# An antibody against the helices of an Hpt domain

A lone histidine sits among the leucines, phenylalanines and charged residues of a helical site on our target, an Hpt domain-containing protein from Paracoccus sulfuroxidans. The binder is an antibody Fv. Every structure here is computed, and every rise, fall or tie in affinity is an estimate rather than a measurement.

Target: MIDWARIVELRDEVGEEEFSPLLELFLDEIESVIMRLPHNDADRMWRDLHFLKGCARNLGFRSLGCLCEAGERQCARNPLAGLRIADVLSCYAESKLLLMRDLSRHDLSQPQARPA

Starting antibody: VH: EVQLQESGPSLVKPSQTLSLTCSVTGDENTDSKRSWIRKFPGNKLEYMGYIKGDGVTNYHPSLKSRISITRDTSKNQHYLQLSSVTTEDTATYYCANLLKGYWGEGTLVTVSA VL: DIVLTQSPATLSVTPGDSVSLSCRASQSVALFLHWYQQKSHESPRLLIKYLRFRNSGIPSRFSGSGSGTDFTLSINSVETEDFGMYFCQQGPDDYSTFGGGTKLEIK

Folding the sequences together gives this model.
């Protein structure tokens, strides 16, 4: 569900001091988009799912990224068929919970998520 | 110190395939994204695509039918191939690691009959 | 495609002036907005990533701001070495686009 190697890379891109503020901004943006997901406008739904996919991949929310990608493809094939917004909400909520649990449990400046 | 260097022909004829090599020295991290960007006359930049350490590629949709990015991790090189070129493909080509801010010097490729 | 529109196309200033360069996106790009500088005969130089985070070695006179579709690169007290082209770039992992650029030149 979480790609910790990507999270470590993100921290290295901006440095330890800026990592927590950047993470908060990503989460705020994701939540803002999720709260406004349209269920009757396929073009807006596609754009929002495309945006969420990008955010999820950059944060290492692997499961959310996959879900948004599947929903993005579904909108392109059938404009009236939507991804269930409840599924997006549940996936995000679980991903955020796992992220925050490990942040509060470990100093993430030291996670050893990189495989040899 | 990380250095990227583009190499390849400076002149290519229309309908041929443009082939460039990016050689990387000083960067021991071979898992990072390796990108190709080009700058047209008139200062327009176009992101062409990338390749990751695991071989996964991503290409700009306007180029997807003509572009191939590959890599040789043992040589720390990656390669751009752009098929069926026209004069519209005349540009300075850069390889880069955008996440780290490392760019090659760029190489001008002219497509001319 | 997401279109990034930079304005003005050219900005003429004297050293010591403070300036702001605008980048507007055709749709929201959230935090995926980056700024580059390119001087004549040089490769692009990454200045700012993710809206406001300065790349390593970038002077504090450079700052980024904005949200959604409207973004600004600010240079506090322009120095003679700052003249050149400035580009914004957007992109999640799938693909990316660049703005048309703003030329910062000496008045």

Numbering runs sequentially along each chain. Antibody residues are marked heavy or light, and all others belong to the target. Each candidate is built on, and compared with, the best design so far, called the template.

## The light loops and the heavy edge

Problem: What does light D94->S do in CDR-L3?

Solution: Predicted affinity is about the same, so the template stays. Neither aspartate nor serine holds a steady contact with the target here.

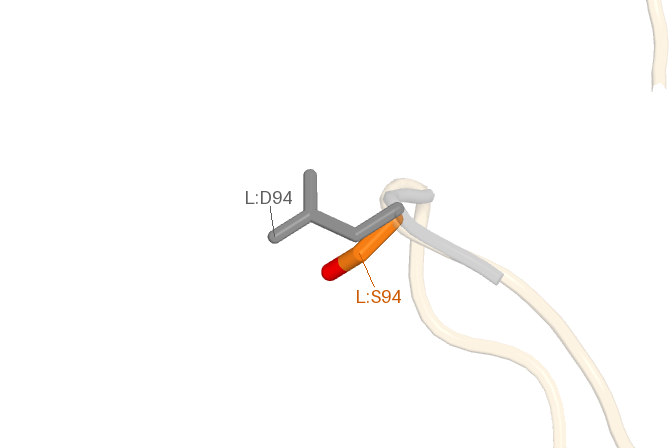
Light D94->S, with no target residue near enough to draw; close-ups show old side chains in gray, new ones in orange and target residues in blue. The close-ups each come from a single predicted structure, whose polar contacts are dashed; the text counts only contacts that most of the models share.

Problem: How does light F32->L fare in CDR-L1?

Solution: The modelled interaction gets stronger, and this becomes the template. The phenylalanine rests against F26, G54 and N58, while leucine keeps only N58. Elsewhere, framework residue light K49 gains contact with V14. The smaller side chain may let the antibody settle more comfortably.

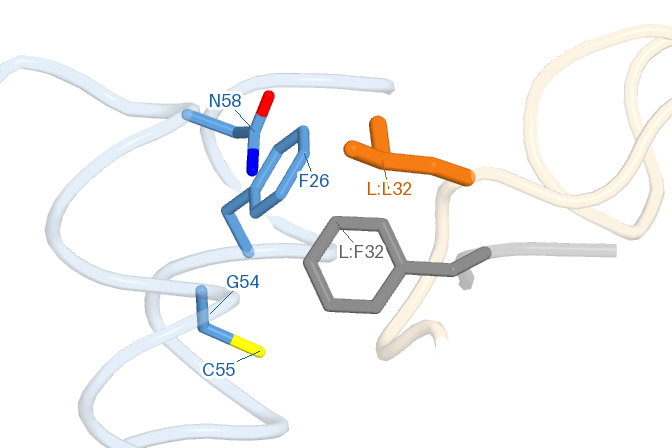
Light F32->L beside F26, G54, C55 and N58.

Problem: What follows from heavy L99->R in CDR-H3?

Solution: Predicted affinity is lower. Leucine lies against E13, whereas arginine forms a salt bridge with E9 and presses on the positively charged R6. Repulsion plausibly offsets the attraction.

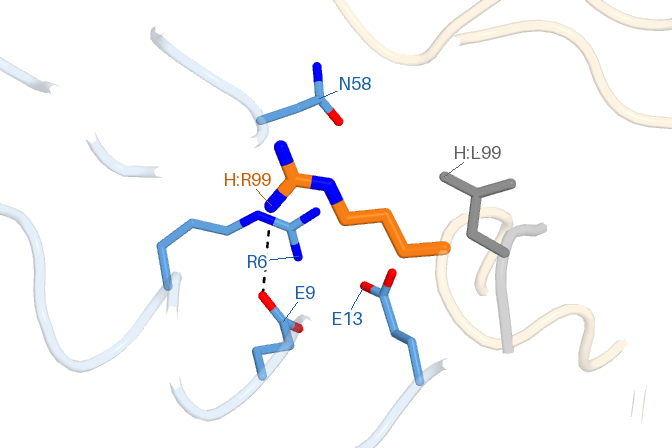
Heavy L99->R near R6, E9 and E13.

Problem: What happens with light Y50->Q in CDR-L2?

Solution: The modelled interaction gets much weaker. The tyrosine covers L10, V14, L22 and F26 and hydrogen-bonds to E13. Glutamine has no ring to spread over that greasy patch, a likely cause, though this candidate's pose is too uncertain to assign contacts.

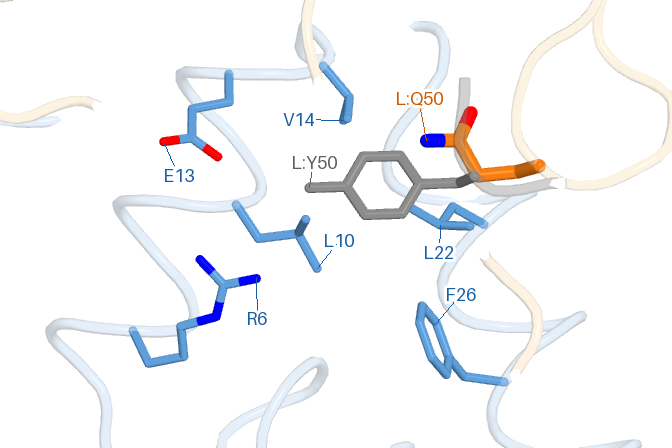
Light Y50->Q with L10, E13, V14, L22 and F26.

## Around F51, N58 and the acidic rim

Problem: What comes of pairing light L31->I in CDR-L1 with light P92->L in CDR-L3?

Solution: Predicted affinity is much higher, and both substitutions enter the template. Isoleucine keeps the old leucine's contacts with L25, F26 and E29. Proline only grazes E13, but its replacement lies on F51 and G54. Light S28 also reaches F51, the light G91 backbone hydrogen-bonds to N58, and light D93 bonds to H50. The added nonpolar packing probably helps, though neither substitution can take sole credit.

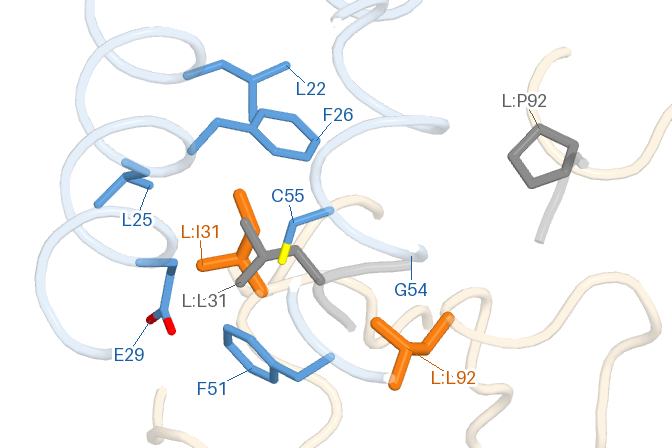
Light L31->I and light P92->L among L25, F26, E29, F51 and G54.

Problem: What does heavy L99->R do on this template?

Solution: This time predicted affinity hardly moves, and the template stays. Arginine again pairs with E9 while crowding R6, and light Y50 gains packing against E13. The leucine it replaces now only brushes E13, so there may be less to lose.

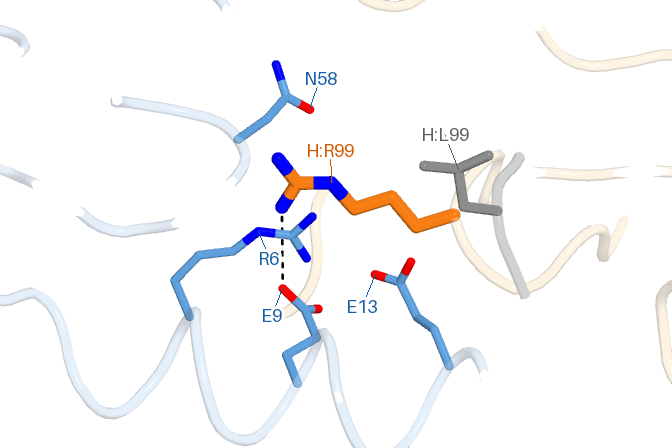
Heavy L99->R with R6, E9, E13 and N58.

Problem: How does light L92->R fare?

Solution: The modelled interaction gets weaker. Leucine's packing on F51 and G54 gives way to glancing contacts with those residues, H50 and N58. A flexible, charged side chain seems a poor match for this nonpolar spot.

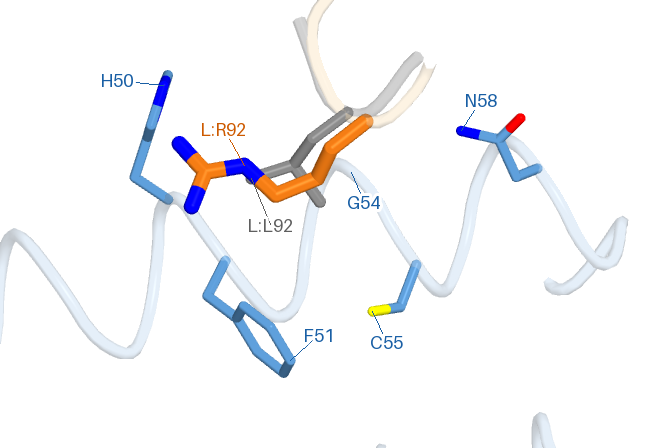
Light L92->R beside H50, F51, G54 and N58.

Problem: What about light A30->N in CDR-L1 with light D93->H in CDR-L3?

Solution: Predicted affinity is much lower. Asparagine keeps alanine's contacts with E29 and F51 and adds a hydrogen bond to E29. Histidine bonds to H50, as aspartate does, but light S28 loses F51. Crowding or the lost negative charge could be responsible, and the pairing leaves that open.

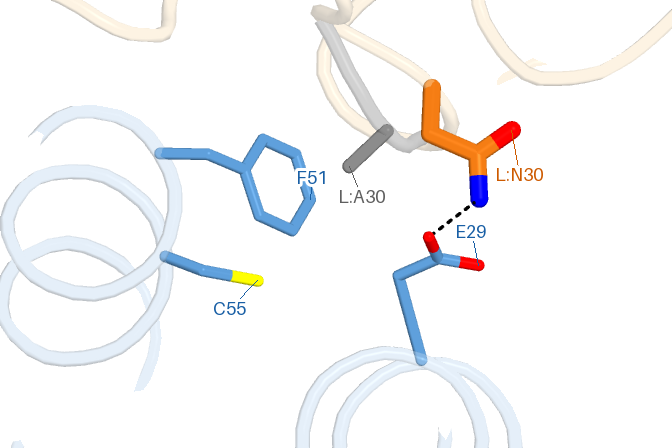
Light A30->N near E29, F51 and C55.

Problem: What does light G91->R do in CDR-L3?

Solution: The modelled interaction is essentially unchanged. The hydrogen bond to N58 persists, since it comes from the backbone. Light Y50 gains packing on E13, while light F53 loses P21.

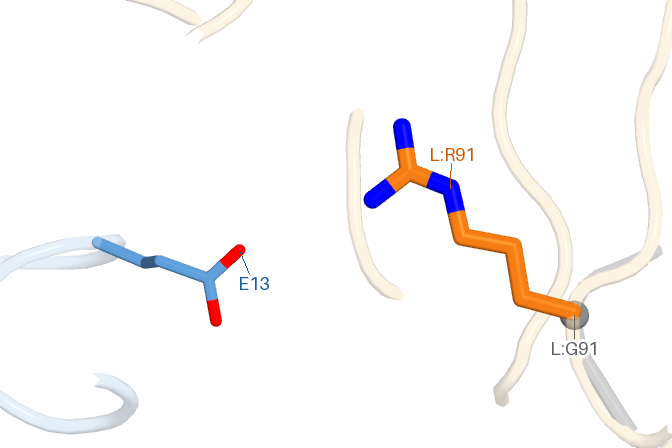
Light G91->R with E13.

Problem: And light G91->N?

Solution: Predicted affinity again holds level, so glycine stays. Asparagine keeps the backbone bond to N58 and adds another through its side chain, which may merely replace a bond to water.

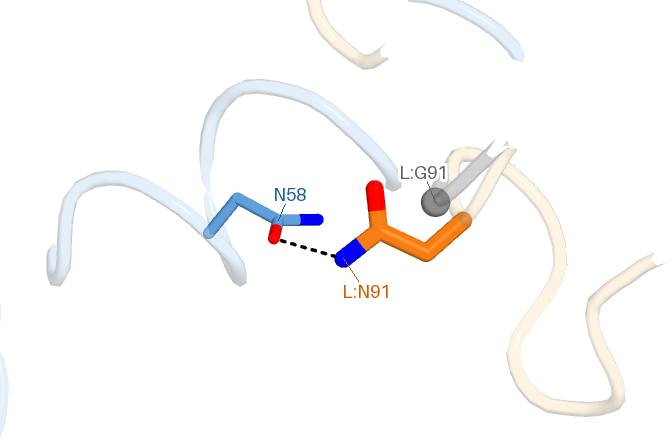
Light G91->N with N58.

Problem: What follows from light A30->G?

Solution: Predicted affinity is higher, and glycine joins the template. Alanine sits against E29 and F51, which glycine only skims, but light L32 now reaches C55. Removing the methyl group may let the loop nestle closer.

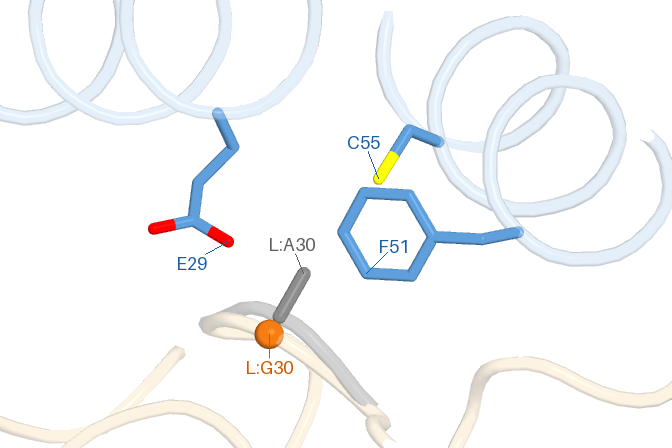
Light A30->G near E29, F51 and C55.

## The periphery and the hydrophobic face

Problem: How does heavy G53->S in CDR-H2 fare alongside light S96->H in CDR-L3?

Solution: The modelled interaction stays about as strong, and neither is kept. Neither position steadily touches the target, before or after. The light D93 bond to H50 and a salt bridge between light D94 and R57 both disappear at no evident cost.

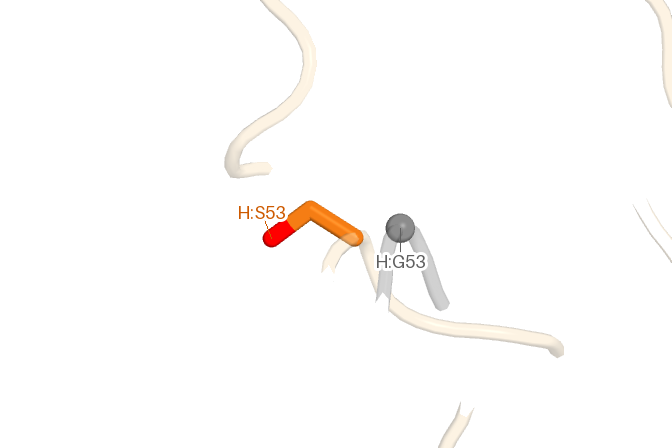
Heavy G53->S, with no target residue near enough to draw.

Problem: What happens when light F53->H in CDR-L2 accompanies light L92->Y?

Solution: The modelled interaction gets much weaker. Phenylalanine spans V14, E18, P21, L22 and L25, while the more polar histidine retains only E18. Tyrosine leaves F51, lying on H50 and G54 and bonding to the H50 backbone. Light R52 gains L25, but light L32 loses C55 and light D93 loses H50. Either substitution could hurt by sacrificing hydrophobic contact.

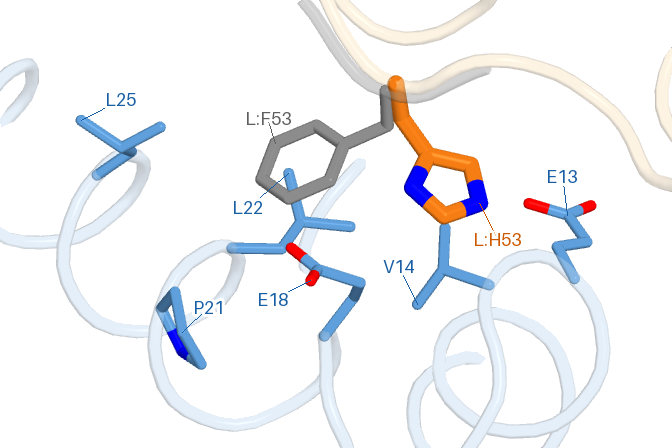
Light F53->H with V14, E18, P21, L22 and L25.

Problem: What comes of light I31->V with light L32->K?

Solution: Predicted affinity is much lower. The shorter valine keeps L25 and F26 but loses E29. Lysine gives up leucine's contacts with F26 and C55, holds N58 with an added hydrogen bond, and brings positive charge near R6. Lost packing and repulsion may both contribute.

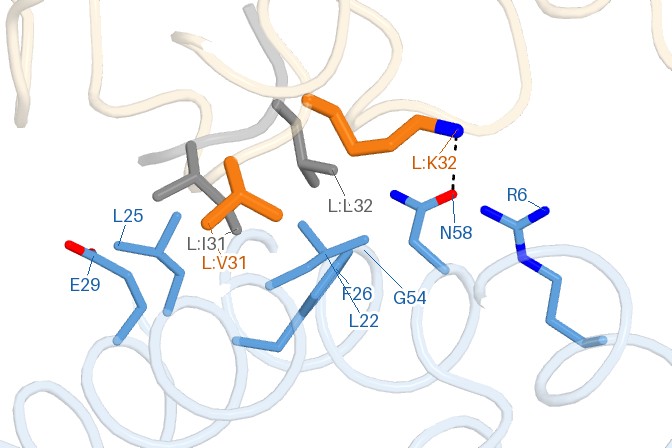
Light I31->V and light L32->K among R6, L25, F26, E29 and N58.

Problem: What does heavy K100->R do in CDR-H3?

Solution: There is no real shift in predicted affinity, so lysine stays. It scarcely meets E9, while arginine leans on E13. Both offer the same charge to this acidic rim.

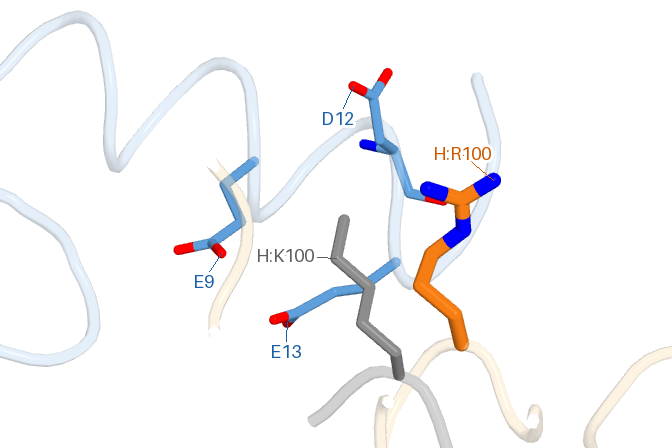
Heavy K100->R near E9, D12 and E13.

Problem: How does light I31->Y fare?

Solution: The modelled interaction gets weaker. Of isoleucine's partners, tyrosine keeps L25 and loses F26 and E29, while light F53 slips off P21. The long, polar-tipped ring apparently fits less snugly.

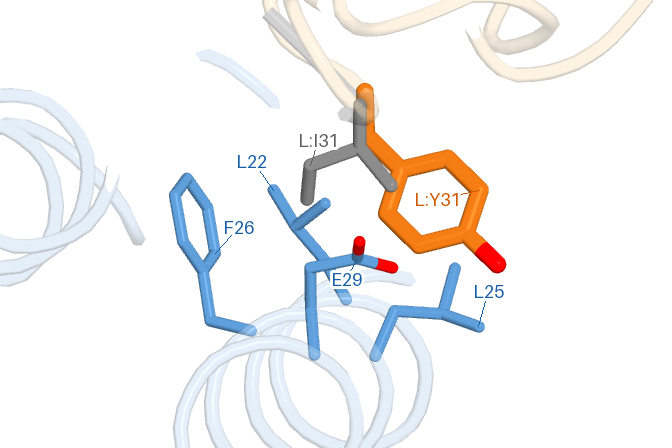
Light I31->Y beside L22, L25, F26 and E29.

Problem: What about light I31->F together with light Y50->G?

Solution: Predicted affinity is much lower. Phenylalanine preserves isoleucine's contacts and adds L22. Glycine, however, forfeits the tyrosine's packing on L10, V14, L22 and F26 and its hydrogen bonds to R6 and E13. Light S28 also loses F51, and light F53 loses V14 and P21. Given the glutamine result, the missing tyrosine is the likelier cause, though neither substitution is tested alone.

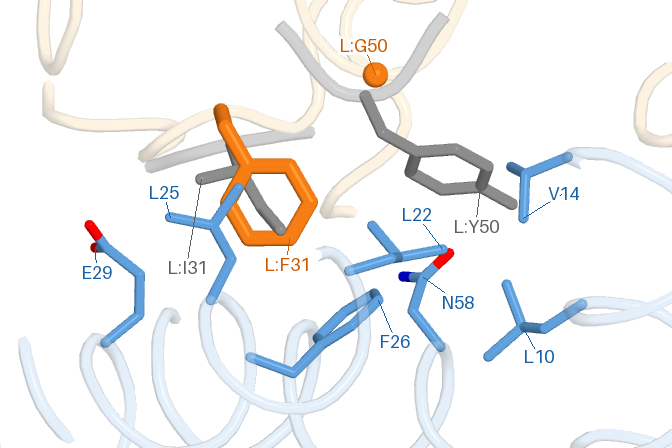
Light I31->F and light Y50->G among L10, V14, L22, L25 and F26.

Problem: What does light L92->Y do by itself?

Solution: The modelled interaction gets much weaker. Tyrosine keeps G54 and hydrogen-bonds to H50 and the backbones of H50 and G54, but abandons F51. Light L32 loses C55, light F53 loses V14 and light G91 loses its N58 bond, while heavy K100 gains D12 and light K49 gains V14. The bulky ring seems to unseat its neighbours. This substitution alone could explain the earlier drop with light F53->H.

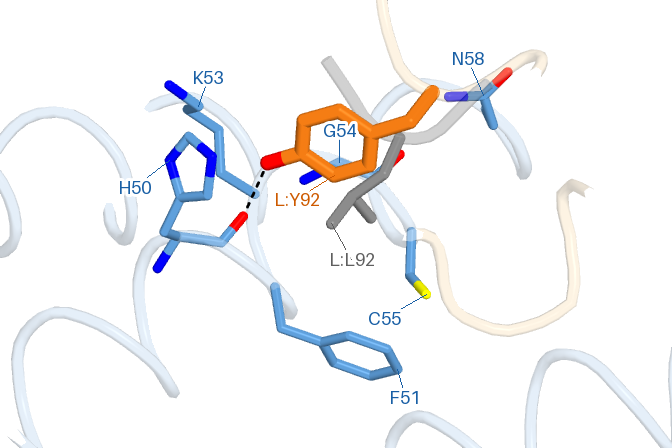
Light L92->Y beside H50, F51, G54, C55 and N58.

## The assembled interface

The best design carries light A30->G, L31->I, F32->L and P92->L. Its predicted affinity is much higher than the starting antibody's, and its interface is modelled with confidence.

Final antibody: VH: EVQLQESGPSLVKPSQTLSLTCSVTGDENTDSKRSWIRKFPGNKLEYMGYIKGDGVTNYHPSLKSRISITRDTSKNQHYLQLSSVTTEDTATYYCANLLKGYWGEGTLVTVSA VL: DIVLTQSPATLSVTPGDSVSLSCRASQSVGILLHWYQQKSHESPRLLIKYLRFRNSGIPSRFSGSGSGTDFTLSINSVETEDFGMYFCQQGLDDYSTFGGGTKLEIK

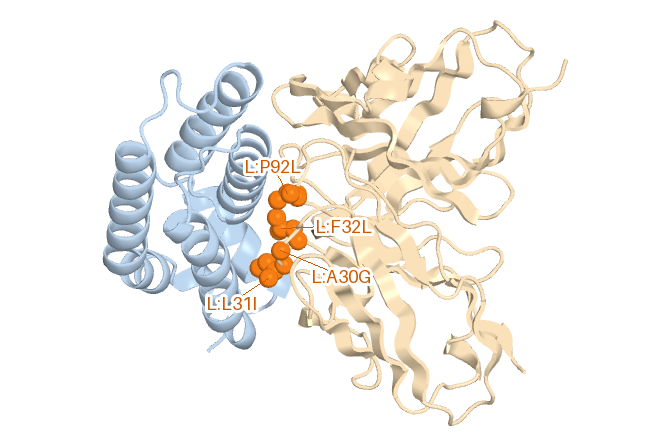
The final complex, with the target pale blue, the antibody pale orange and side chains that differ from the start as orange spheres.

The predictions favor an interface carried by the light chain. Light Y50 supplies a ring for L10, V14, L22 and F26, plus hydrogen bonds to R6 and E13. Light F53 extends that cover to P21 and L25, though it is never changed alone. Medium aliphatic side chains suit the rest: light I31 against L25, F26 and E29, light L32 against F26, C55 and N58, and light L92 against F51 and G54. Light position 30 does best as glycine, while light 91 binds through its backbone and tolerates larger residues.

The predictions argue against removing the ring at light 50, placing tyrosine at light 31 or 92, or putting arginine at light 92. Positive charge near R6 brings no predicted gain, and extra hydrogen bonds appear to be a poor trade for close nonpolar packing.